The target is a DUF934 domain-containing protein from Gammaproteobacteria, possibly just one domain of it. The binding site is a mostly helical surface, with small and hydrophobic side chains bordered by charged ones. The starting design is a 64-residue minibinder that lays two helices across it.

Target sequence: MPTLVRDLEIVPDAWTLVASGAVPAPVPARAILPFEEWRERRAVLPVGRTGTWVEGDVEAEAVGPHAANLPLIAVHFPAFADGRGLSLGALLRTRYGFDGELRAYGDILPDLAQYLHRSGFDAFVLADRRSAEVAIASVGSITDHYQASVRQPVPAFRRR

Starting binder sequence: QSRRERLRREIELKEERHRQLKDTFYEHLRRQTNGEDREDVREILEDLEDEFYRNMERYRRLLQ

Folding the sequences together gives this model.
Amino acid sequence: MPTLVRDLEIVPDAWTLVASGAVPAPVPARAILPFEEWRERRAVLPVGRTGTWVEGDVEAEAVGPHAANLPLIAVHFPAFADGRGLSLGALLRTRYGFDGELRAYGDILPDLAQYLHRSGFDAFVLADRRSAEVAIASVGSITDHYQASVRQPVPAFRRR
Amino acid sequence: QSRRERLRREIELKEERHRQLKDTFYEHLRRQTNGEDREDVREILEDLEDEFYRNMERYRRLLQ
């Protein structure tokens, strides 16, 4: 069973991913709509109740201007070694100031978790609970070690 | 010996995955920014590079 990790914890998934061409009427609460269909309907959707999903190669300029209106953006990873989604996530956080849930799903292996975390992803969907536990352990061991020893939010040479 | 060989192959696989992720990350970043230098995003990948080599160092100690 797919397993959601959010903020490095396994949690129940309250969201429903909706495939292209399958948007229900009415749109359910906490639906993750395909981006084009979300964009077409955004004027009539309840504010802050629906998310969107995109492929990793989507133009950041197409999605980013909508960041303030989205509680969740899910990025699809079609292969475990595809860095396009990582770059997109970083741009959404840094250039567009997205502060909602940034979720990775698709072909996600635990090895990708460190990359996802550092790129600004606070959620990822793993194939099963064991994979999710491995992913959390790989990220948490290094991050917790650094935070416990220094208690700094950002290293001084890396301040924005 | 066969455990060491499996560990070596695992390290090689992780290194190849890292190279692919880095290459596609930079390619996409360059395209999305039209060649603009985004030091803030580039630094994310540089931090990932440091962390990756630190992790590979831990794995290599298991070969000793």

All structures and binding effects here are computed, and none has been measured. Each variant is built on, and compared with, the best design so far, which I call the current lead.

## Variant 1: Glu43→Gln

For the Glu43→Gln variant, predicted affinity stays about level with the starting design. This position in the binder's second helix makes no lasting target contact with either side chain, so removing its charge seems to matter little. The lead is unchanged.

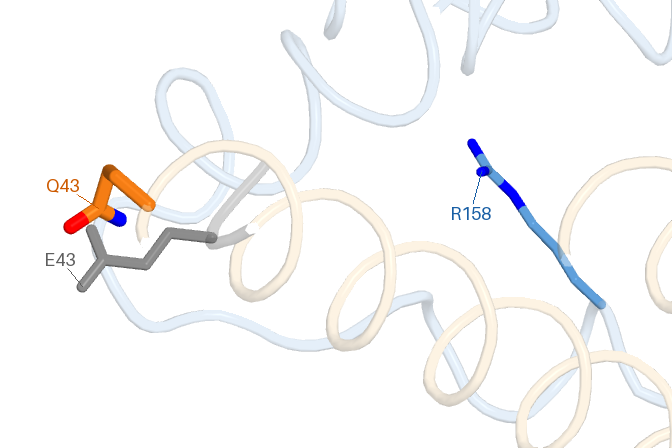
Glu43→Gln with target Arg158, showing the old side chain in gray, the new one in orange and target residues in blue. Only one of the repeated predictions is pictured each time, with dashes for its possible hydrogen bonds; the text counts only contacts that most of the models share.

## Variant 2: His28→Asp

With His28→Asp in place, modelled binding holds roughly steady. His28, in the first helix, rests against target Arg84, Ser87 and Leu88, hydrogen bonding to Ser87 and the backbone of Gly56 and Arg84. Aspartate keeps the Ser87 bond and touches Arg84, which apparently suffices in this setting. It is not carried forward.

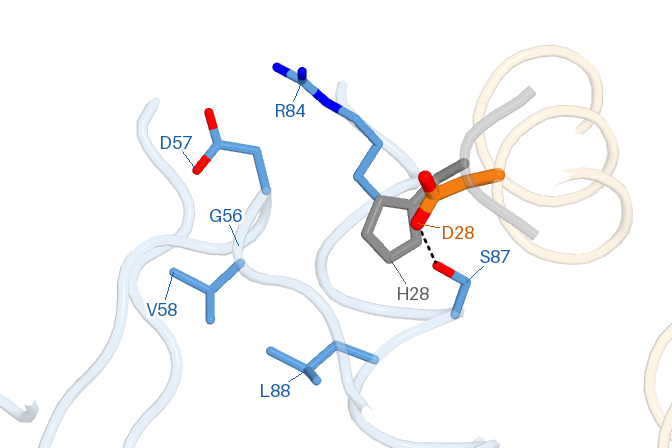
His28→Asp with target Gly56, Arg84, Ser87 and Leu88.

## Variant 3: Leu29→Gly and Leu48→Tyr

What Leu29→Gly and Leu48→Tyr do together, basically, is cut predicted binding sharply. Glycine gives up Leu29's contact with target Leu91 and its backbone hydrogen bond to Ser87, and may also loosen the first helix. Tyr48, in the second helix, stays against target Tyr115 and Arg118 and adds hydrogen bonds to Ser119 and the Tyr115 backbone. Those bonds do not rescue the pair, though either replacement could be responsible. Both are dropped.

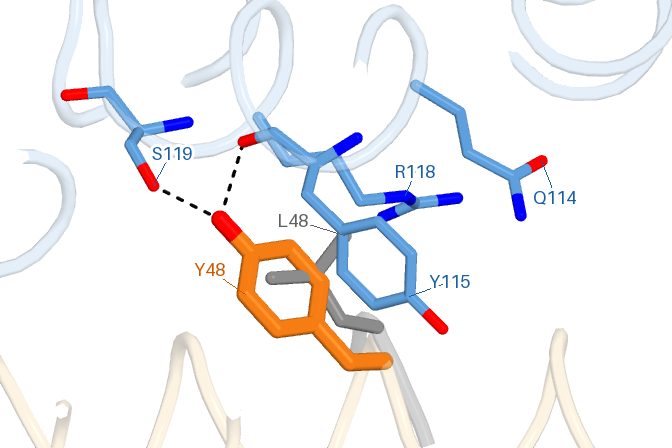
Leu48→Tyr with target Tyr115, Arg118 and Ser119.

## Variant 4: Leu21→Gln

With Leu21→Gln in place, the binder appears to underperform the current lead in the model. Leu21 reaches from the first helix into a patch formed by target Ala81, Asp82, Leu112 and Tyr115. Glutamine gains a hydrogen bond to the Phe80 backbone but loses Asp82 and Leu112. A polar amide is probably a poor fit for this largely hydrophobic spot, and leucine stays.

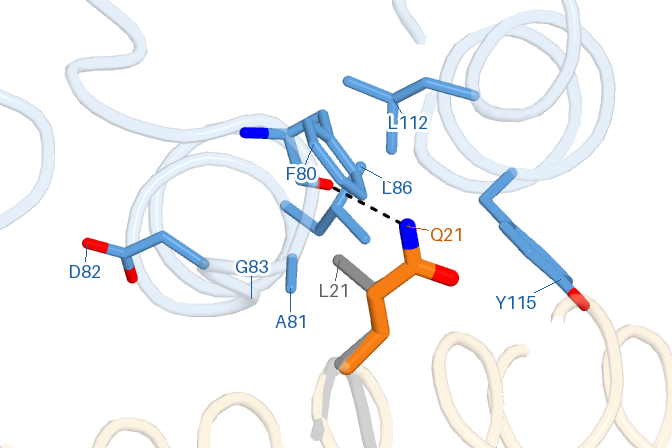
Leu21→Gln with target Phe80, Ala81, Asp82, Leu112 and Tyr115.

## Variant 5: Arg17→Gln

The way I see it, Arg17→Gln is a non-event for predicted binding. The first-helix arginine touches target Phe80 and forms a salt bridge with Asp111, while glutamine keeps only the Phe80 contact. The bridge may be dispensable because binder Lys14 also pairs with Asp111. The lead keeps its arginine.

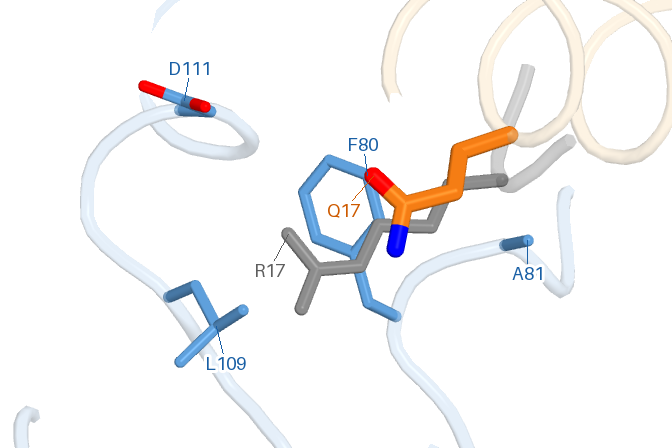
Arg17→Gln with target Phe80 and Asp111.

## Variant 6: Glu51→Ile

Given Glu51→Ile, the variant is expected to surpass the current lead in binding the target. Glu51, in the second helix, forms a salt bridge with target Arg118 and touches Ile142. Isoleucine gives up the bridge and nestles against Gln114, Tyr115 and Ile142. Covering that ring and aliphatic surface is plausibly worth more than an ion pair that competes with water. This becomes the lead.

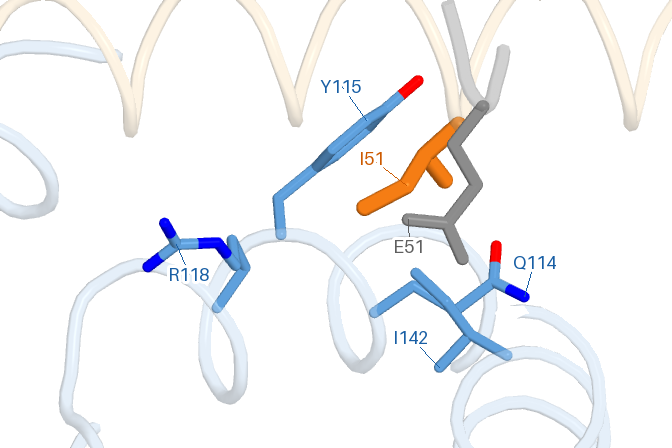
Glu51→Ile with target Gln114, Tyr115, Arg118 and Ile142.

## Variant 7: Glu39→Gln and Val41→Ser

For the variant with Glu39→Gln and Val41→Ser, computed affinity is about the same as the current lead's. Both sit in the second helix. Position 39 has no persistent target contact either way, and serine loses valine's contact with target Thr94. A salt bridge appearing between binder Glu36 and target Arg95 may compensate, or valine may simply contribute little. Neither replacement is kept.

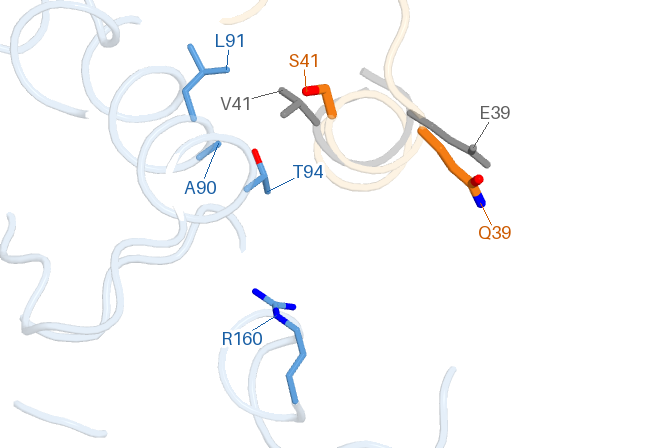
Val41→Ser and Glu39→Gln with target Ala90, Leu91, Thr94 and Arg160.

## Variant 8: Glu10→Tyr and Leu21→Ile

With Glu10→Tyr and Leu21→Ile in place, predicted binding rises. In the first helix, Glu10 has no stable target contact, and tyrosine only grazes Asp111. Ile21 remains against target Ala81 and Tyr115 but loses leucine's Leu86 contact and a backbone hydrogen bond to Ala81. Binder Ile44 also gains contact with target Ala90. These shifts do not clearly explain the gain, and neither replacement can take sole credit. Both enter the lead.

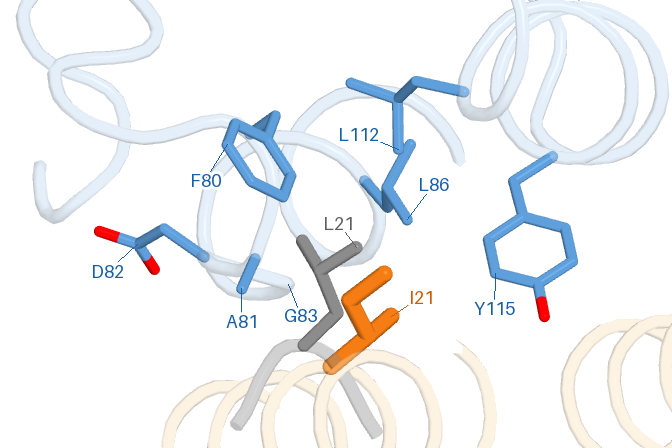
Leu21→Ile with target Ala81, Leu86 and Tyr115.

## Variant 9: His28→Tyr and Leu62→Phe

What His28→Tyr and Leu62→Phe do, basically, is reduce modelled binding. Tyrosine preserves histidine's contacts with target Asp57, Arg84, Ser87 and Leu88, and its bond to the Val58 backbone. However, it trades the Ser87 hydrogen bond for one to the Ala60 backbone. Position 62, late in the second helix, stays off the target. I suspect the lost Ser87 bond, but the effects cannot be separated, and the pair is dropped.

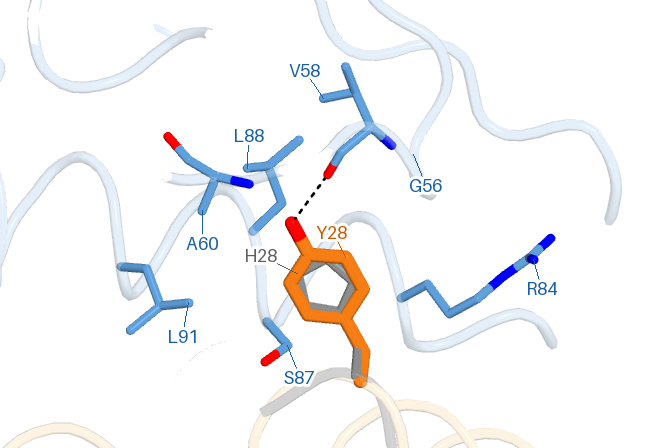
His28→Tyr with target Val58, Ala60, Arg84, Ser87 and Leu88.

## Variant 10: Arg3→Glu and Arg54→Asp

With Arg3→Glu and Arg54→Asp in place, the binder is predicted to underperform the current lead. Position 3, at the start of the first helix, engages the target in neither form. Arg54, in the second helix, leans on target His145 and hydrogen bonds to it, whereas the short aspartate loses contact. That is the likelier cause, although the pair also makes the binder considerably more negative. Both arginines stay.

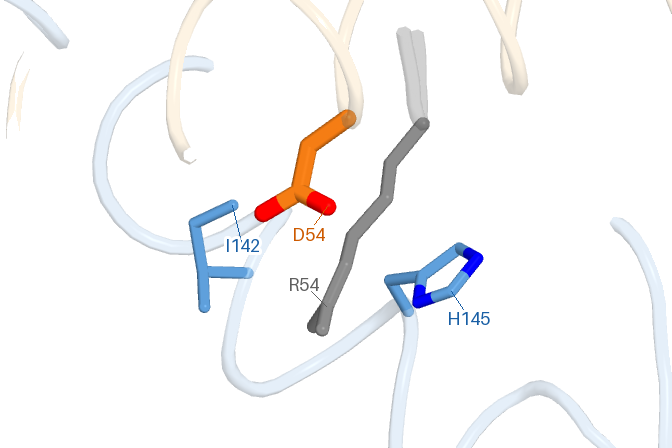
Arg54→Asp with target Ile142 and His145.

## Variant 11: His28→Asp

The way I see it, His28→Asp on the current lead is a large loss for predicted binding. Aspartate still touches target Arg84 and hydrogen bonds to Ser87, but it loses Asp57, Leu88 and the Val58 backbone bond. Farther off, binder Ile44 loses target Ala90 and Ile51 loses Arg118.

The same replacement is neutral in the starting design, so its cost depends on the rest of the binder, perhaps through a shift in how the helices sit. Histidine stays.

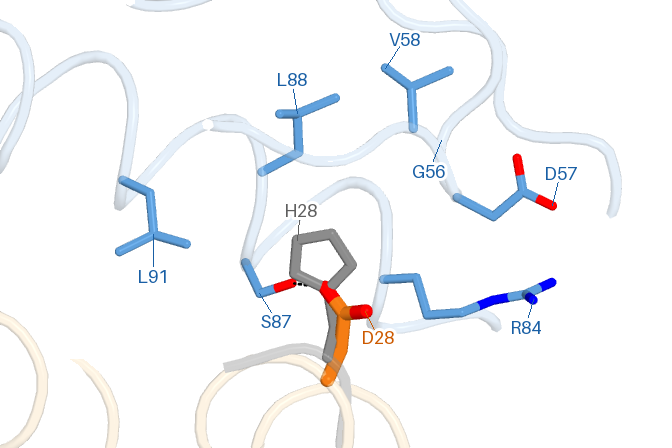
His28→Asp with target Asp57, Val58, Arg84, Ser87 and Leu88.

## Variant 12: Ile44→Leu

Given Ile44→Leu, the variant is expected to bind less well than the current lead. From the second helix, isoleucine spans target Ala90 and Arg118. Leucine touches Arg118 and Ser119 instead, and binder Ile51 loses target Tyr115. The isomers are equally large, so the position of the branch probably matters here. The lead keeps isoleucine.

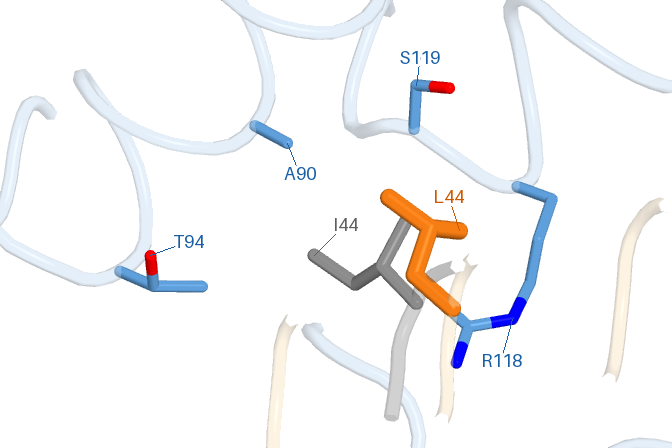
Ile44→Leu with target Ala90, Arg118 and Ser119.

## Variant 13: Asn55→Ala

For the Asn55→Ala variant, predicted affinity falls relative to the current lead. Asn55, in the second helix, hydrogen bonds to target Gln114, which alanine's methyl group cannot do. Binder Ile44 and Ile51 also lose target Ala90 and Tyr115, respectively, suggesting that the bond helps seat this helix. Asparagine is retained.

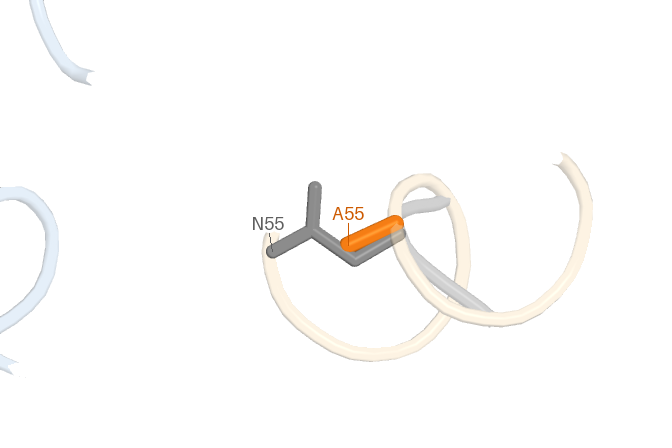
Asn55→Ala with the old binder laid onto the new pose and no target residue close enough to draw.

## Variant 14: Phe25→Met

With Phe25→Met in place, computed binding barely moves. Phe25 extends from the first helix over target Gly83, Leu86 and Ser87, and methionine reaches the same residues. A long, flexible hydrophobic side chain can apparently stand in for the ring. The lead stays as it is.

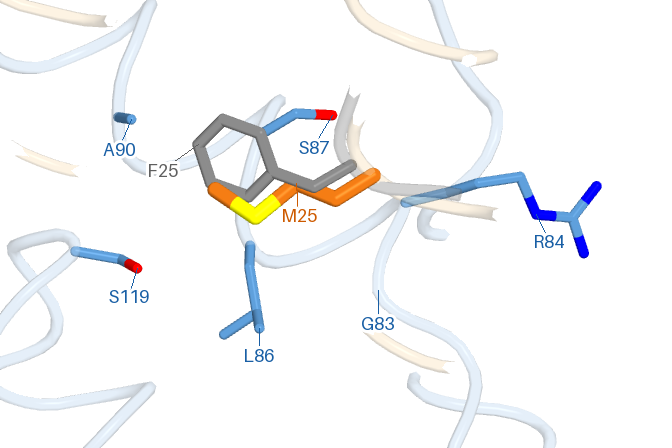
Phe25→Met with target Gly83, Leu86 and Ser87.

## Variant 15: Val41→Leu

What Val41→Leu does, basically, is boost predicted binding. Valine here touches target Ala90 and Leu91, while the longer leucine meets Ser87 and Leu91. Binder His18 gains contact with target Tyr115, although His28 loses Asp57, Val58 and Arg84. With serine tolerated in an earlier pair, my reading is that valine underuses this space and leucine fills it better. This is the new lead.

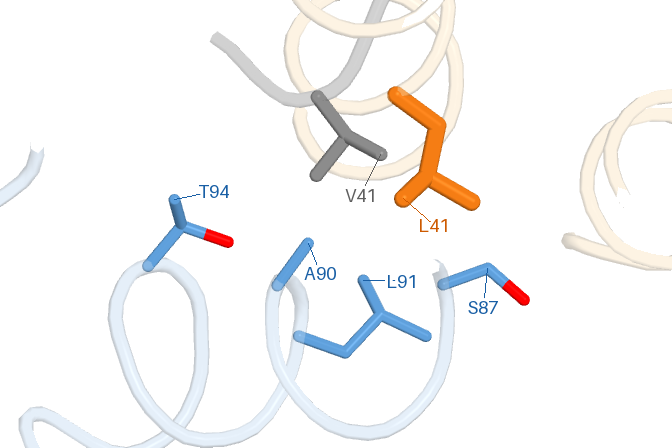
Val41→Leu with target Ser87, Ala90 and Leu91.

## Variant 16: Arg3→Glu

With Arg3→Glu in place, the binder appears to match the current lead in predicted binding. Neither side chain holds a target contact, and the interface is unchanged. This points to Arg54→Asp as the costly half of the earlier pair, although the lead has changed since then. The replacement is not adopted.

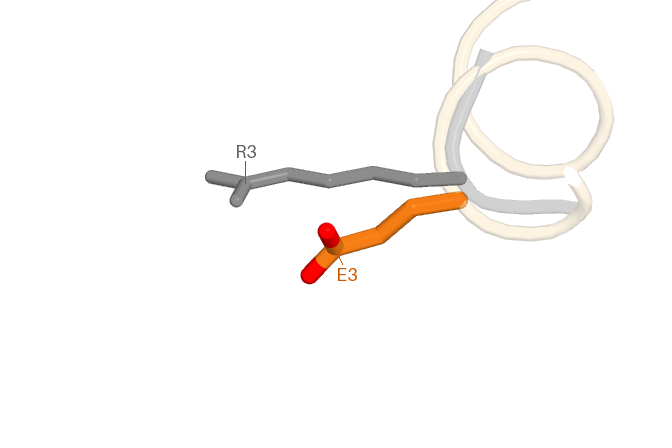
Arg3→Glu with no target residue close enough to draw.

## Variant 17: Phe25→Leu

The way I see it, Phe25→Leu is a loss for modelled binding. Leucine still touches target Gly83 but no longer reaches Leu86 or Ser87, both of which phenylalanine and methionine can cover. Being hydrophobic seems insufficient here without the reach to match. Phenylalanine stays.

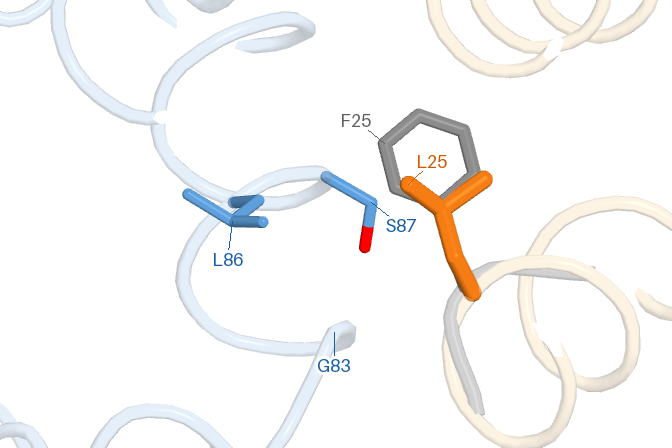
Phe25→Leu with target Gly83, Leu86 and Ser87.

## Variant 18: Phe25→Ile and Glu43→Arg

Given Phe25→Ile and Glu43→Arg, the variant is expected to fall far short of the current lead in binding. Isoleucine keeps target Gly83 and Leu86 but misses Ser87, again suggesting too little reach. Glu43 only brushes target Arg118, and arginine makes no lasting contact, though a positive charge in that neighborhood could be unfavorable. The blame cannot be divided, and neither is kept.

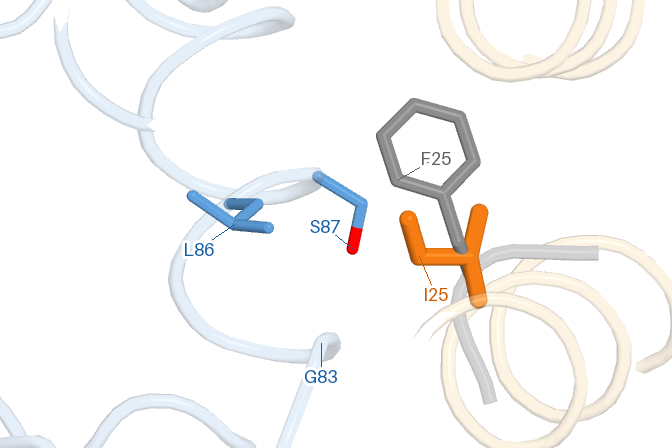
Phe25→Ile with target Gly83, Leu86 and Ser87.

## Variant 19: Phe25→Met and His28→Ala

For the variant with Phe25→Met and His28→Ala, predicted affinity drops below the current lead's. Methionine now covers target Gly83 and Leu86 without Ser87. Alanine loses histidine's hydrogen bond to Ser87 and only just reaches that residue. Since methionine alone is neutral on an earlier lead, losing histidine is the likelier cause. The pair is dropped.

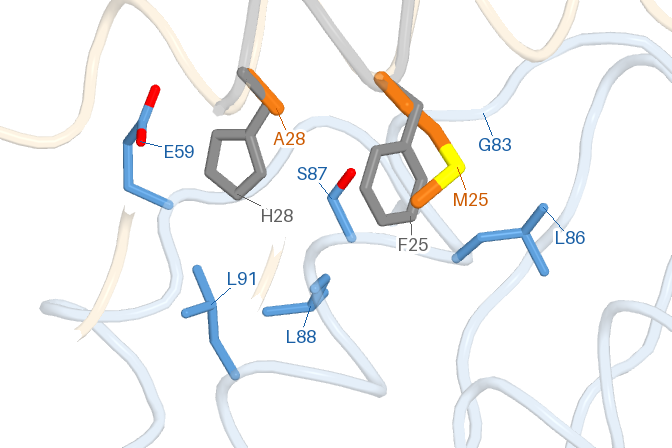
Phe25→Met and His28→Ala with target Gly83, Leu86 and Ser87.

## What the target wants

The best design overall is variant 15, which carries Glu10→Tyr, Leu21→Ile, Val41→Leu and Glu51→Ile. It is predicted to bind far better than the starting design, and its interface is modelled with confidence.

Final binder sequence: QSRRERLRRYIELKEERHRQIKDTFYEHLRRQTNGEDREDLREILEDLEDIFYRNMERYRRLLQ

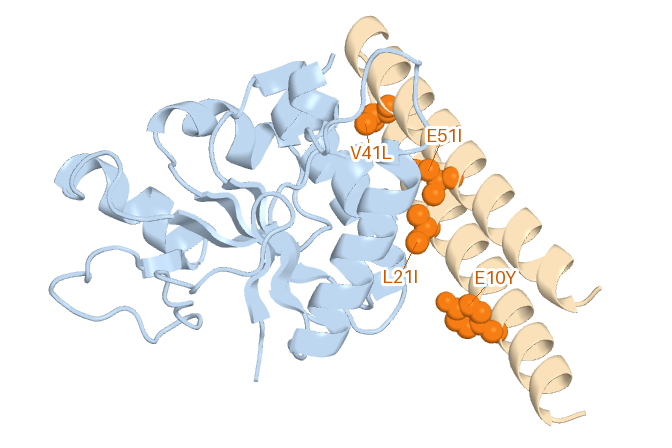
The final complex, with the target in pale blue, the binder in pale orange and side chains that differ from the start as orange spheres.

The predictions favor a well-fitted hydrophobic face on the binder. In the first helix, that means an aliphatic residue at 21 against target Ala81 and Tyr115, and phenylalanine, or possibly methionine, at 25 across Gly83, Leu86 and Ser87. In the second, it means leucine at 41 against target Ser87 and Leu91, isoleucine at 44 beside Arg118, and isoleucine at 51 over Tyr115 and Ile142.

Around that face, they favor keeping the hydrogen bonds from binder His28 to target Ser87, Arg54 to His145 and Asn55 to Gln114. Binder Lys14, Arg31, Asp37 and Asp47 form salt bridges with target Asp111, Glu59, Arg95 and Arg118, respectively, but their value is untested. Binder positions 3 and 17 look tolerant.

The predictions argue against glutamine at 21, shorter branched side chains at 25, leucine at 44, replacing His28, and combining glycine at 29 with tyrosine at 48. Above all, they favor side chains whose length and shape fit this surface, even at the cost of a salt bridge.